Designing a minibinder against a RadC-like JAB domain

The binder covers a helix of the target rich in aromatic and other nonpolar side chains, the loop that follows it, and two neighbouring patches, one near the N-terminus and one at the end of a later helix. The target is a RadC-like JAB domain-containing protein from the Patescibacteria group. All structures and outcomes here are computed, so the effects on binding, however reasonable they look, have not been measured.

Target sequence: MAEKEHKNEEGKRYLKKFEIVETEVELPIQGQVRDPEDLYKFLKDLENESVSKVIGIYLDDQNLFLGHQVFLGSSPKSFDTQMLWHYFSLFLAKKFMILLNHPGSIDPTPDEEDKKLIRALQADSQVLSFKPFFADFIIVAKSSYFSMATNDGTSGGGHQKHIPEN

Starting binder, 64 residues: MKIKYKFNGIEVIVELDKEQLERLAVVLEFFIKRMKEVKGVDDDNEDVKEYARVIKELMKEARR

Modelled complex:
């Protein structure tokens, strides 16, 4: 029979702690991301999502896919840009893209909250000394998406395009 | 460097290389500045204190 102080540990209750731990997984994209269609898997995921979701895409200076992070339940209004920059620093990214959905809508046109987030990200990108490049902002709706970027990188208003079937 | 810190209420445990040390320090300094200027918090804020502690550890390691 244990007679020492160690038995008092049997009656103790403990606070649960959750940790983020770095692991390795197969990348969903093995190559470069140059156009929104290179993100087809993410476009389909967002098209089929019924809840607001934001996805950060992290690229190197040659547009190689470095990683992504899903921010489930986030919308333009609720998105914490500090989360983006934190992951950006851990991936050692040079460029980033933001993808999000308009769940239940056929209209991927940026609304006022989308525009506010775009402007906030543009402002942060100008201030941060490591010069993150804001490569695109993509809004996914039923059967179509909006992309802020243009082919020449001088976007003035973006464009809308259909999402291919299968 | 292995480091443990809190970010947005979540405990982060990561192994950082030298380039990541500087990058993370810059980001945390940016967060402190924005929190003070936009949200009006001061140095007694728990997140500000945690980020400042982490920045000191990162800069010390970067000097080695």
């Amino acid at each position: 029979m244990a007679e020492k102080e160690h038995k008092n540990e049997e009656g103790k209750r403990y606070l649960k702690k959750f940790e983020i731990v770095e692991t390795e997984v197969e990348l969903p994209i093995q190559g470069q991301v140059r156009d929104p269609e290179d993100l087809y898997k993410f476009l389909k995921d967002l098209e089929n999502e019924s809840v607001s979701k934001v996805i950060g895409i992290y690229l190197d200076d040659q547009n190689l896919f470095l990683g992504h992070q899903v921010f489930l339940g986030s919308s333009p209004k609720s998105f914490d840009t500090q989360m983006l920059w934190h992951y950006f620093s851990l991936f050692l990214a040079k460029k980033f893209m933001i993808l999000l959905n308009h769940p239940g809508s056929i209209d991927p046109t940026p609304d006022e909250e989308d525009k506010k987030l775009i402007r906030a990200l543009q402002a942060d990108s100008q201030v941060l000394s490591f010069k993150p490049f804001f490569a695109d902002f993509i809004i996914v709706a039923k059967s179509s998406y909006f992309s802020m970027a243009t082919n020449d990188g001088t976007s003035g208003g973006g464009h809308q395009k259909h999402i291919p079937e299968n | 460097m292995k480091i443990k810190y809190k970010f947005n209420g979540i405990e982060v445990i990561v192994e950082l290389d030298k380039e990541q040390l500087e990058r993370l320090a810059v980001v945390l300094e940016f967060f402190i500045k924005r929190m003070k200027e936009v949200k009006g918090v001061d140095d007694d804020n728990e997140d500000v204190k945690e980020y400042a502690r982490v920045i000191k550890e990162l800069m010390k390691e970067a000097r080695r």

The binder meets this surface with two strands and its first helix. Each candidate is made from the baseline, the best design so far, and compared with it.

The first candidate carries F31Y, and predicted binding is reduced. In the binder's first helix, F31 lies against target Q82 and W85. The tyrosine keeps only Q82, and binder R34 loses its hydrogen bond to target T81. The added hydroxyl may fit poorly here.

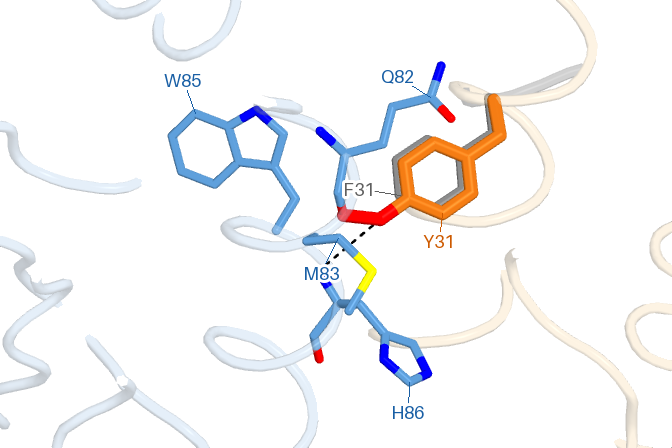
F31Y beside target Q82, M83, W85 and H86, with the old side chain gray, the new one orange and target residues blue. The close-ups each come from a single predicted structure, whose polar contacts are dashed; the description keeps to bonds found in a majority of the models.

E15T with R23W comes out behind in the prediction. Position 15, on the second strand, only grazes target E22 either way. Binder R23, in the first helix, rests on target S89, L92 and F130 and hydrogen-bonds to the backbone of A93. Tryptophan touches more residues, adding F88 and K94, but loses that bond, which may be worth more than the extra surface.

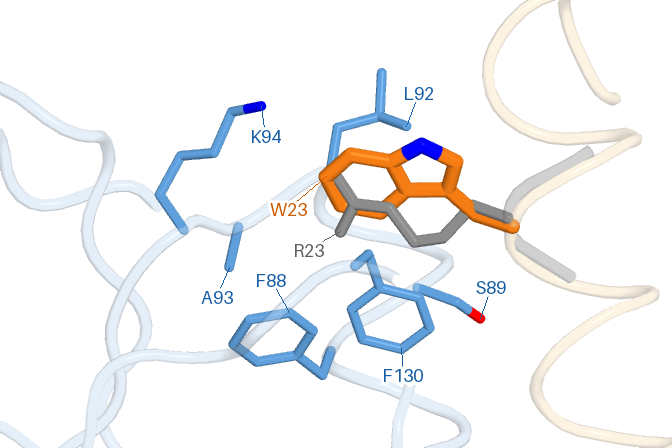
R23W among target F88, S89, L92, A93, K94 and F130.

With N8I, E11M and L24P, predicted affinity is far lower, and the binder cannot be placed reliably. The edits remove a hydrogen bond from binder loop residue N8 to target D80 and a salt bridge from binder E11 to target K17. They also put a proline in the first helix, which could distort it. Any of these may contribute.

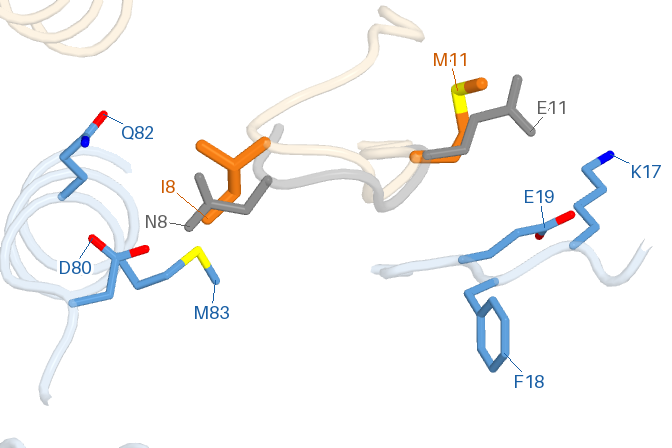
E11M and N8I with target K17, E19, D80 and M83.

V12S is predicted to be deleterious. On the second strand, valine sits against target H86, whereas serine loses that contact and merely brushes target I20. A small polar side chain probably leaves the histidine too little to rest on.

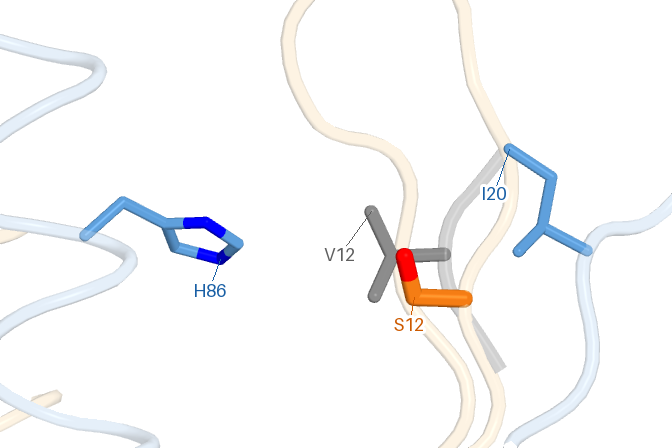
V12S next to target I20 and H86.

Y5L, V12Q and R34N together rank far lower, with no dependable binding mode. In the baseline, binder Y5 on the first strand both stacks against and hydrogen-bonds to target H86, which V12 also touches. Binder R34, in the first helix, bonds to target T81 and forms a salt bridge with D124. Both sites change at once, so their shares cannot be separated.

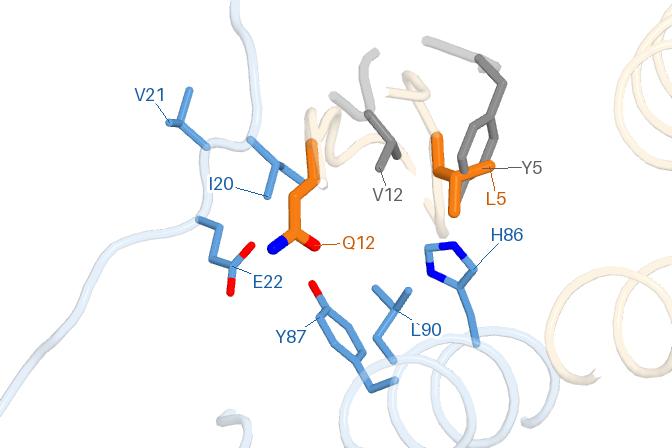
V12Q and Y5L laid onto the earlier design's pose, near target I20, H86, Y87 and L90.

V12Y leaves predicted binding essentially unchanged. The ring keeps target H86, reaches I20 and hydrogen-bonds to Y87. There is evidently room for an aromatic residue, though it is unclear why the added contacts bring no gain. The baseline keeps valine.

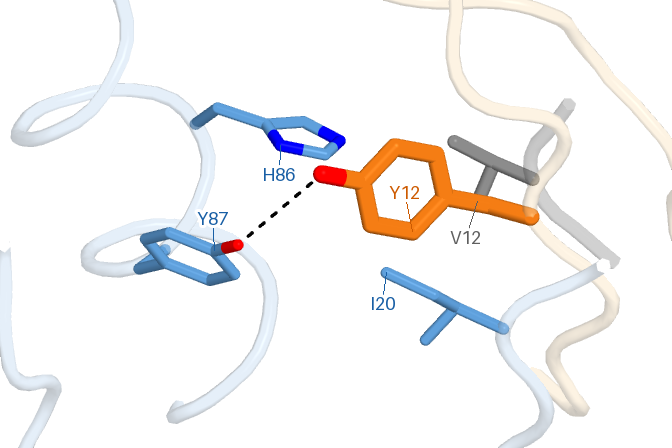
V12Y with target I20, H86 and Y87.

Pairing F30P with F31Y sharply reduces predicted binding, and the model finds no convincing placement. Binder F30 normally lies on target D124, V127 and L128. Proline removes that ring and may bend the first helix, alongside a tyrosine that was already unfavorable alone.

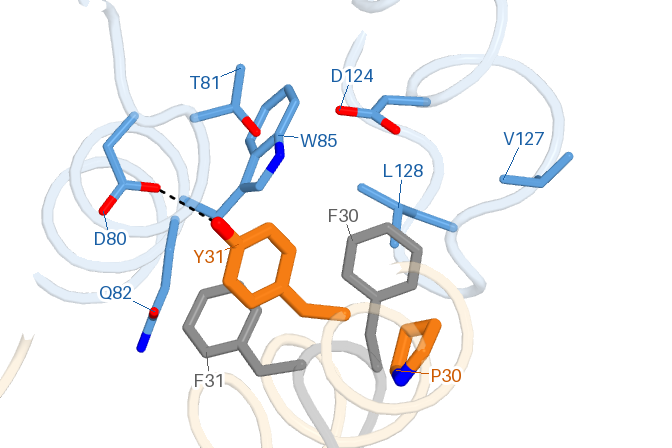
F31Y and F30P near target Q82, W85, D124, V127 and L128.

A candidate with R34Q, K39R and Y51N ranks lower. Glutamine still hydrogen-bonds to target D124, but the salt bridge and the bond to T81 are gone, while binder L24 settles against target H86 and S89. Binder positions 39 and 51 make no lasting target contact. The lost charge pair is a plausible cause, although effects within the binder are possible too.

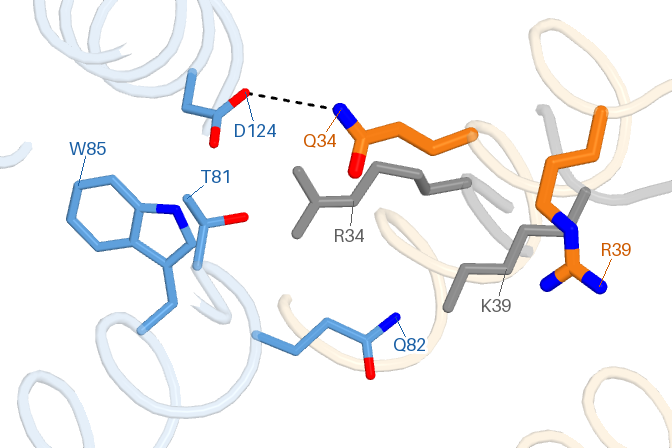
R34Q and K39R with target T81, Q82, W85 and D124.

E19L, F30W and F31Y come out far behind in the prediction, leaving the binding mode uncertain. All three lie in the first helix, where binder E19 had touched target L92. Enlarging two adjacent rings might crowd the surface around target W85 and L128, but no contacts are available to confirm this.

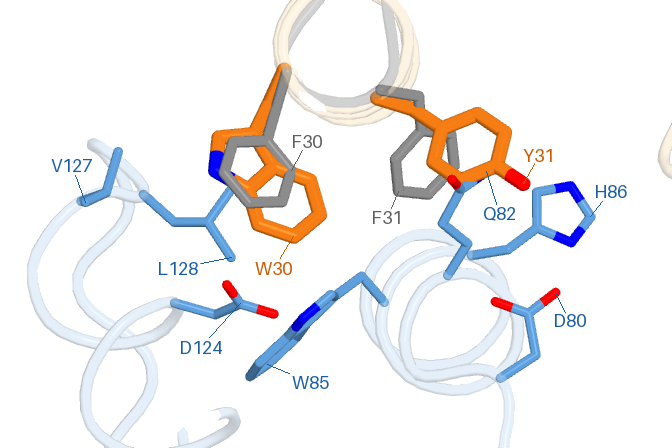
F30W and F31Y laid onto the earlier design's pose, near target Q82, W85, D124, V127 and L128.

For Y5F, F31Y and Y51L, predicted affinity is much lower, and no trustworthy complex emerges. Phenylalanine at binder position 5 lacks the hydroxyl for the hydrogen bond to target H86. That loss may compound the cost of F31Y, while Y51L could alter the binder's second helix, away from the interface.

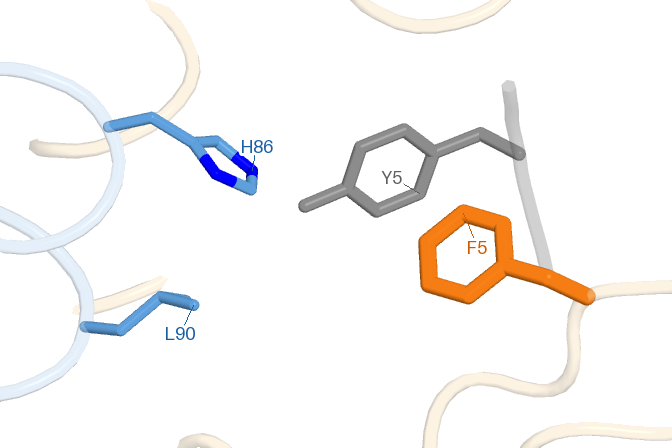
Y5F laid onto the earlier design's pose, beside target H86 and L90.

V12W with V26I improves predicted binding. Where valine met only target H86, tryptophan spans H86, Y87 and L90. Isoleucine, in the first helix, keeps the contact valine had with target F130. Binder N8 and R34 lose their hydrogen bonds to target D80 and T81. The broad indole, reaching a leucine that tyrosine did not, is a likely contributor, though neither edit is tested alone. Both enter the baseline.

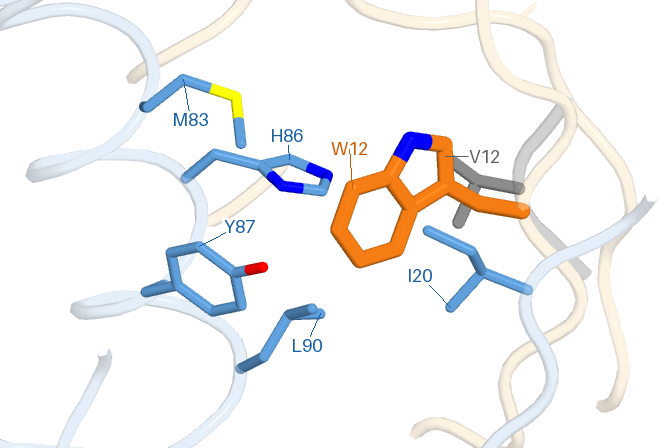
V12W among target I20, M83, H86, Y87 and L90.

F31N is predicted to be roughly neutral. Asparagine retains target Q82 and gives up W85, but binder F30 now touches W85 and binder N8 regains its bond to target D80, which may compensate. Tyrosine also lost W85, in an earlier baseline, so its cost may reflect an awkward fit more than that missing contact. F31 stays.

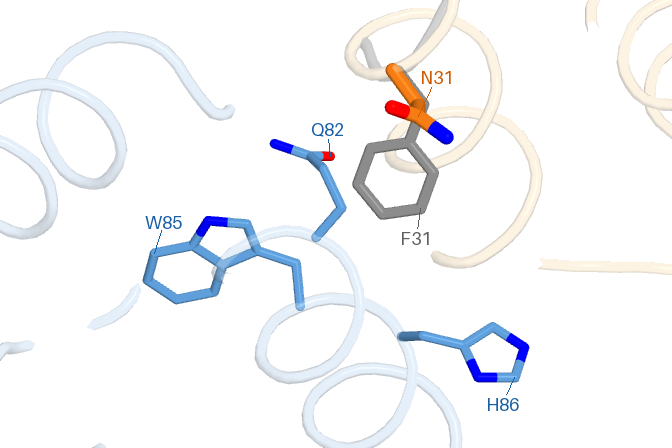
F31N beside target Q82, W85 and H86.

Combining I26L and R34A is predicted to be strongly deleterious, and the binder has no well-defined position. Leucine reshapes the side chain resting on target F130, and alanine removes the salt bridge to target D124. Every candidate that replaces R34 has fallen behind, which suggests the charge matters, though each carries other edits.

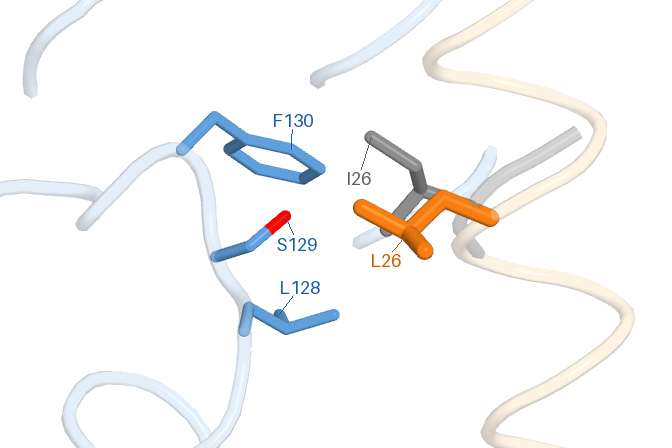
I26L laid onto the earlier design's pose, next to target L128, S129 and F130.

Predicted binding is greatly reduced by E11K with E19V. In this baseline, binder E19 touches target L92 and forms a salt bridge with K94, and valine keeps only L92. Binder E11 has no stable contact here, and the lysine just skims target E19. Removing two acids and adding a base may be unfavorable near target K17 and K94, but the contacts hardly account for so large a drop.

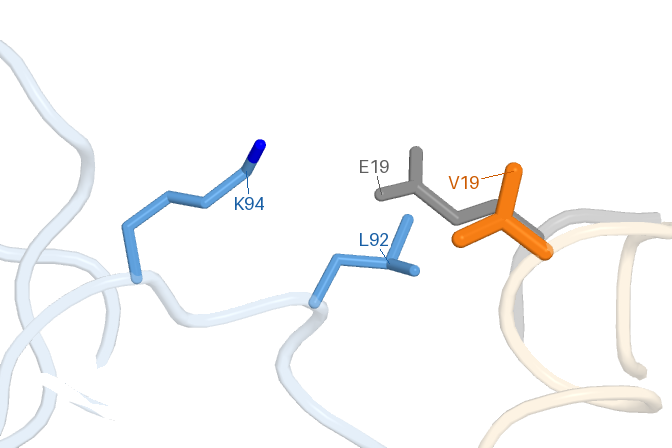
E19V with target L92 and K94.

L28F comes out ahead in the prediction. Leucine at this position in the first helix makes no consistent target contact, whereas the longer phenylalanine reaches target H86. Binder R23 and L24 also gain contacts with target F88 and S89, respectively, while binder E19 loses its salt bridge to K94. Another ring against the histidine probably helps, and the edit joins the baseline.

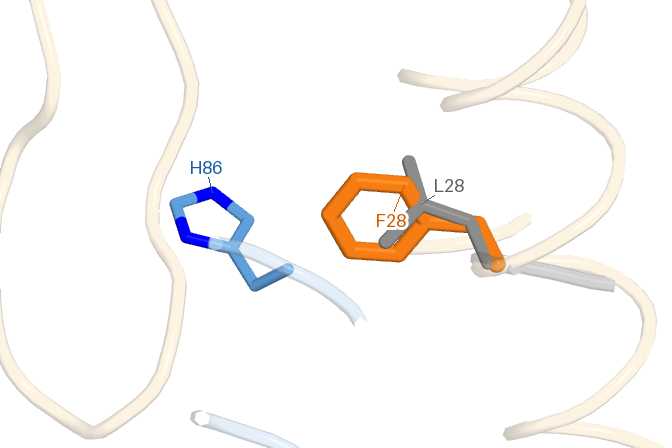
L28F beside target H86.

With D17N, Q20L and V38T, predicted affinity is higher. Binder Q20, in the first helix, had touched target L92 and hydrogen-bonded to the backbone of L90. Leucine trades that bond for nonpolar contact with both. Binder loop position 17 still only grazes target L92, and position 38 stays off the interface. Binder R23 exchanges its packing on target F88 for a hydrogen bond to that residue's backbone, and binder L24 loses target S89. The cluster of leucines is a plausible source of the gain, though it is not isolated. All three edits are kept.

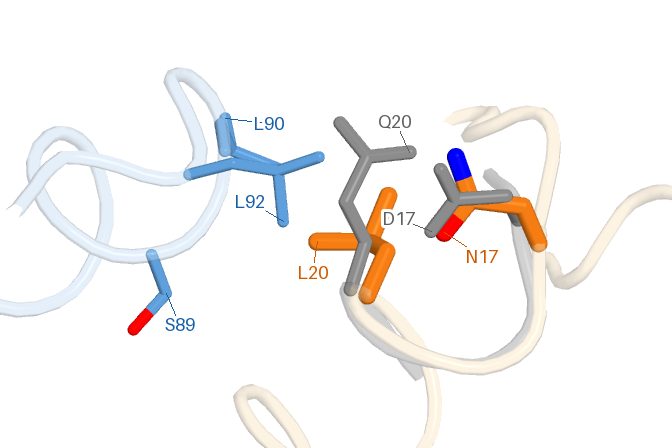
Q20L and D17N near target S89, L90 and L92.

This candidate is the best overall. It carries V12W, D17N, Q20L, V26I, L28F and V38T, and ranks far higher than the start, with a confidently predicted interface.

Final binder: MKIKYKFNGIEWIVELNKELLERLAIVFEFFIKRMKETKGVDDDNEDVKEYARVIKELMKEARR

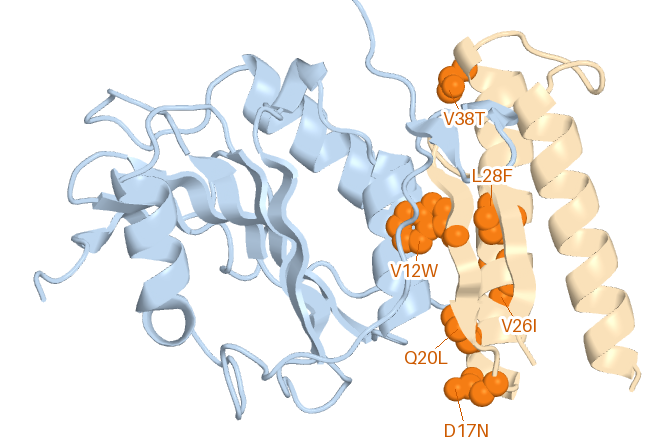
The final complex, with the target pale blue, the binder pale orange and side chains that differ from the start as orange spheres.

The predictions favor aromatic side chains around target H86: binder Y5 with its hydrogen bond, F7 and a large W12 that extends to target Y87 and L90. F28 is favored too, although its contact with H86 does not persist in the final model. Nonpolar residues appear to suit the neighbouring surface, with binder L20 on target L90 and L92, I26 and V27 on target F130, and F30 on target V127 and L128. Position 31 accepts phenylalanine or asparagine. The polar contacts to preserve are binder R23 with the target backbone at F88 and A93, R34 with target D124, and probably E11 with target K17.

The predictions disfavor serine at binder position 12 and tyrosine at 31. On the weaker evidence of combined edits, they also argue against prolines in the first helix, tryptophan at 23, replacing Y5 or R34, and removing the acids at 11 and 19 together.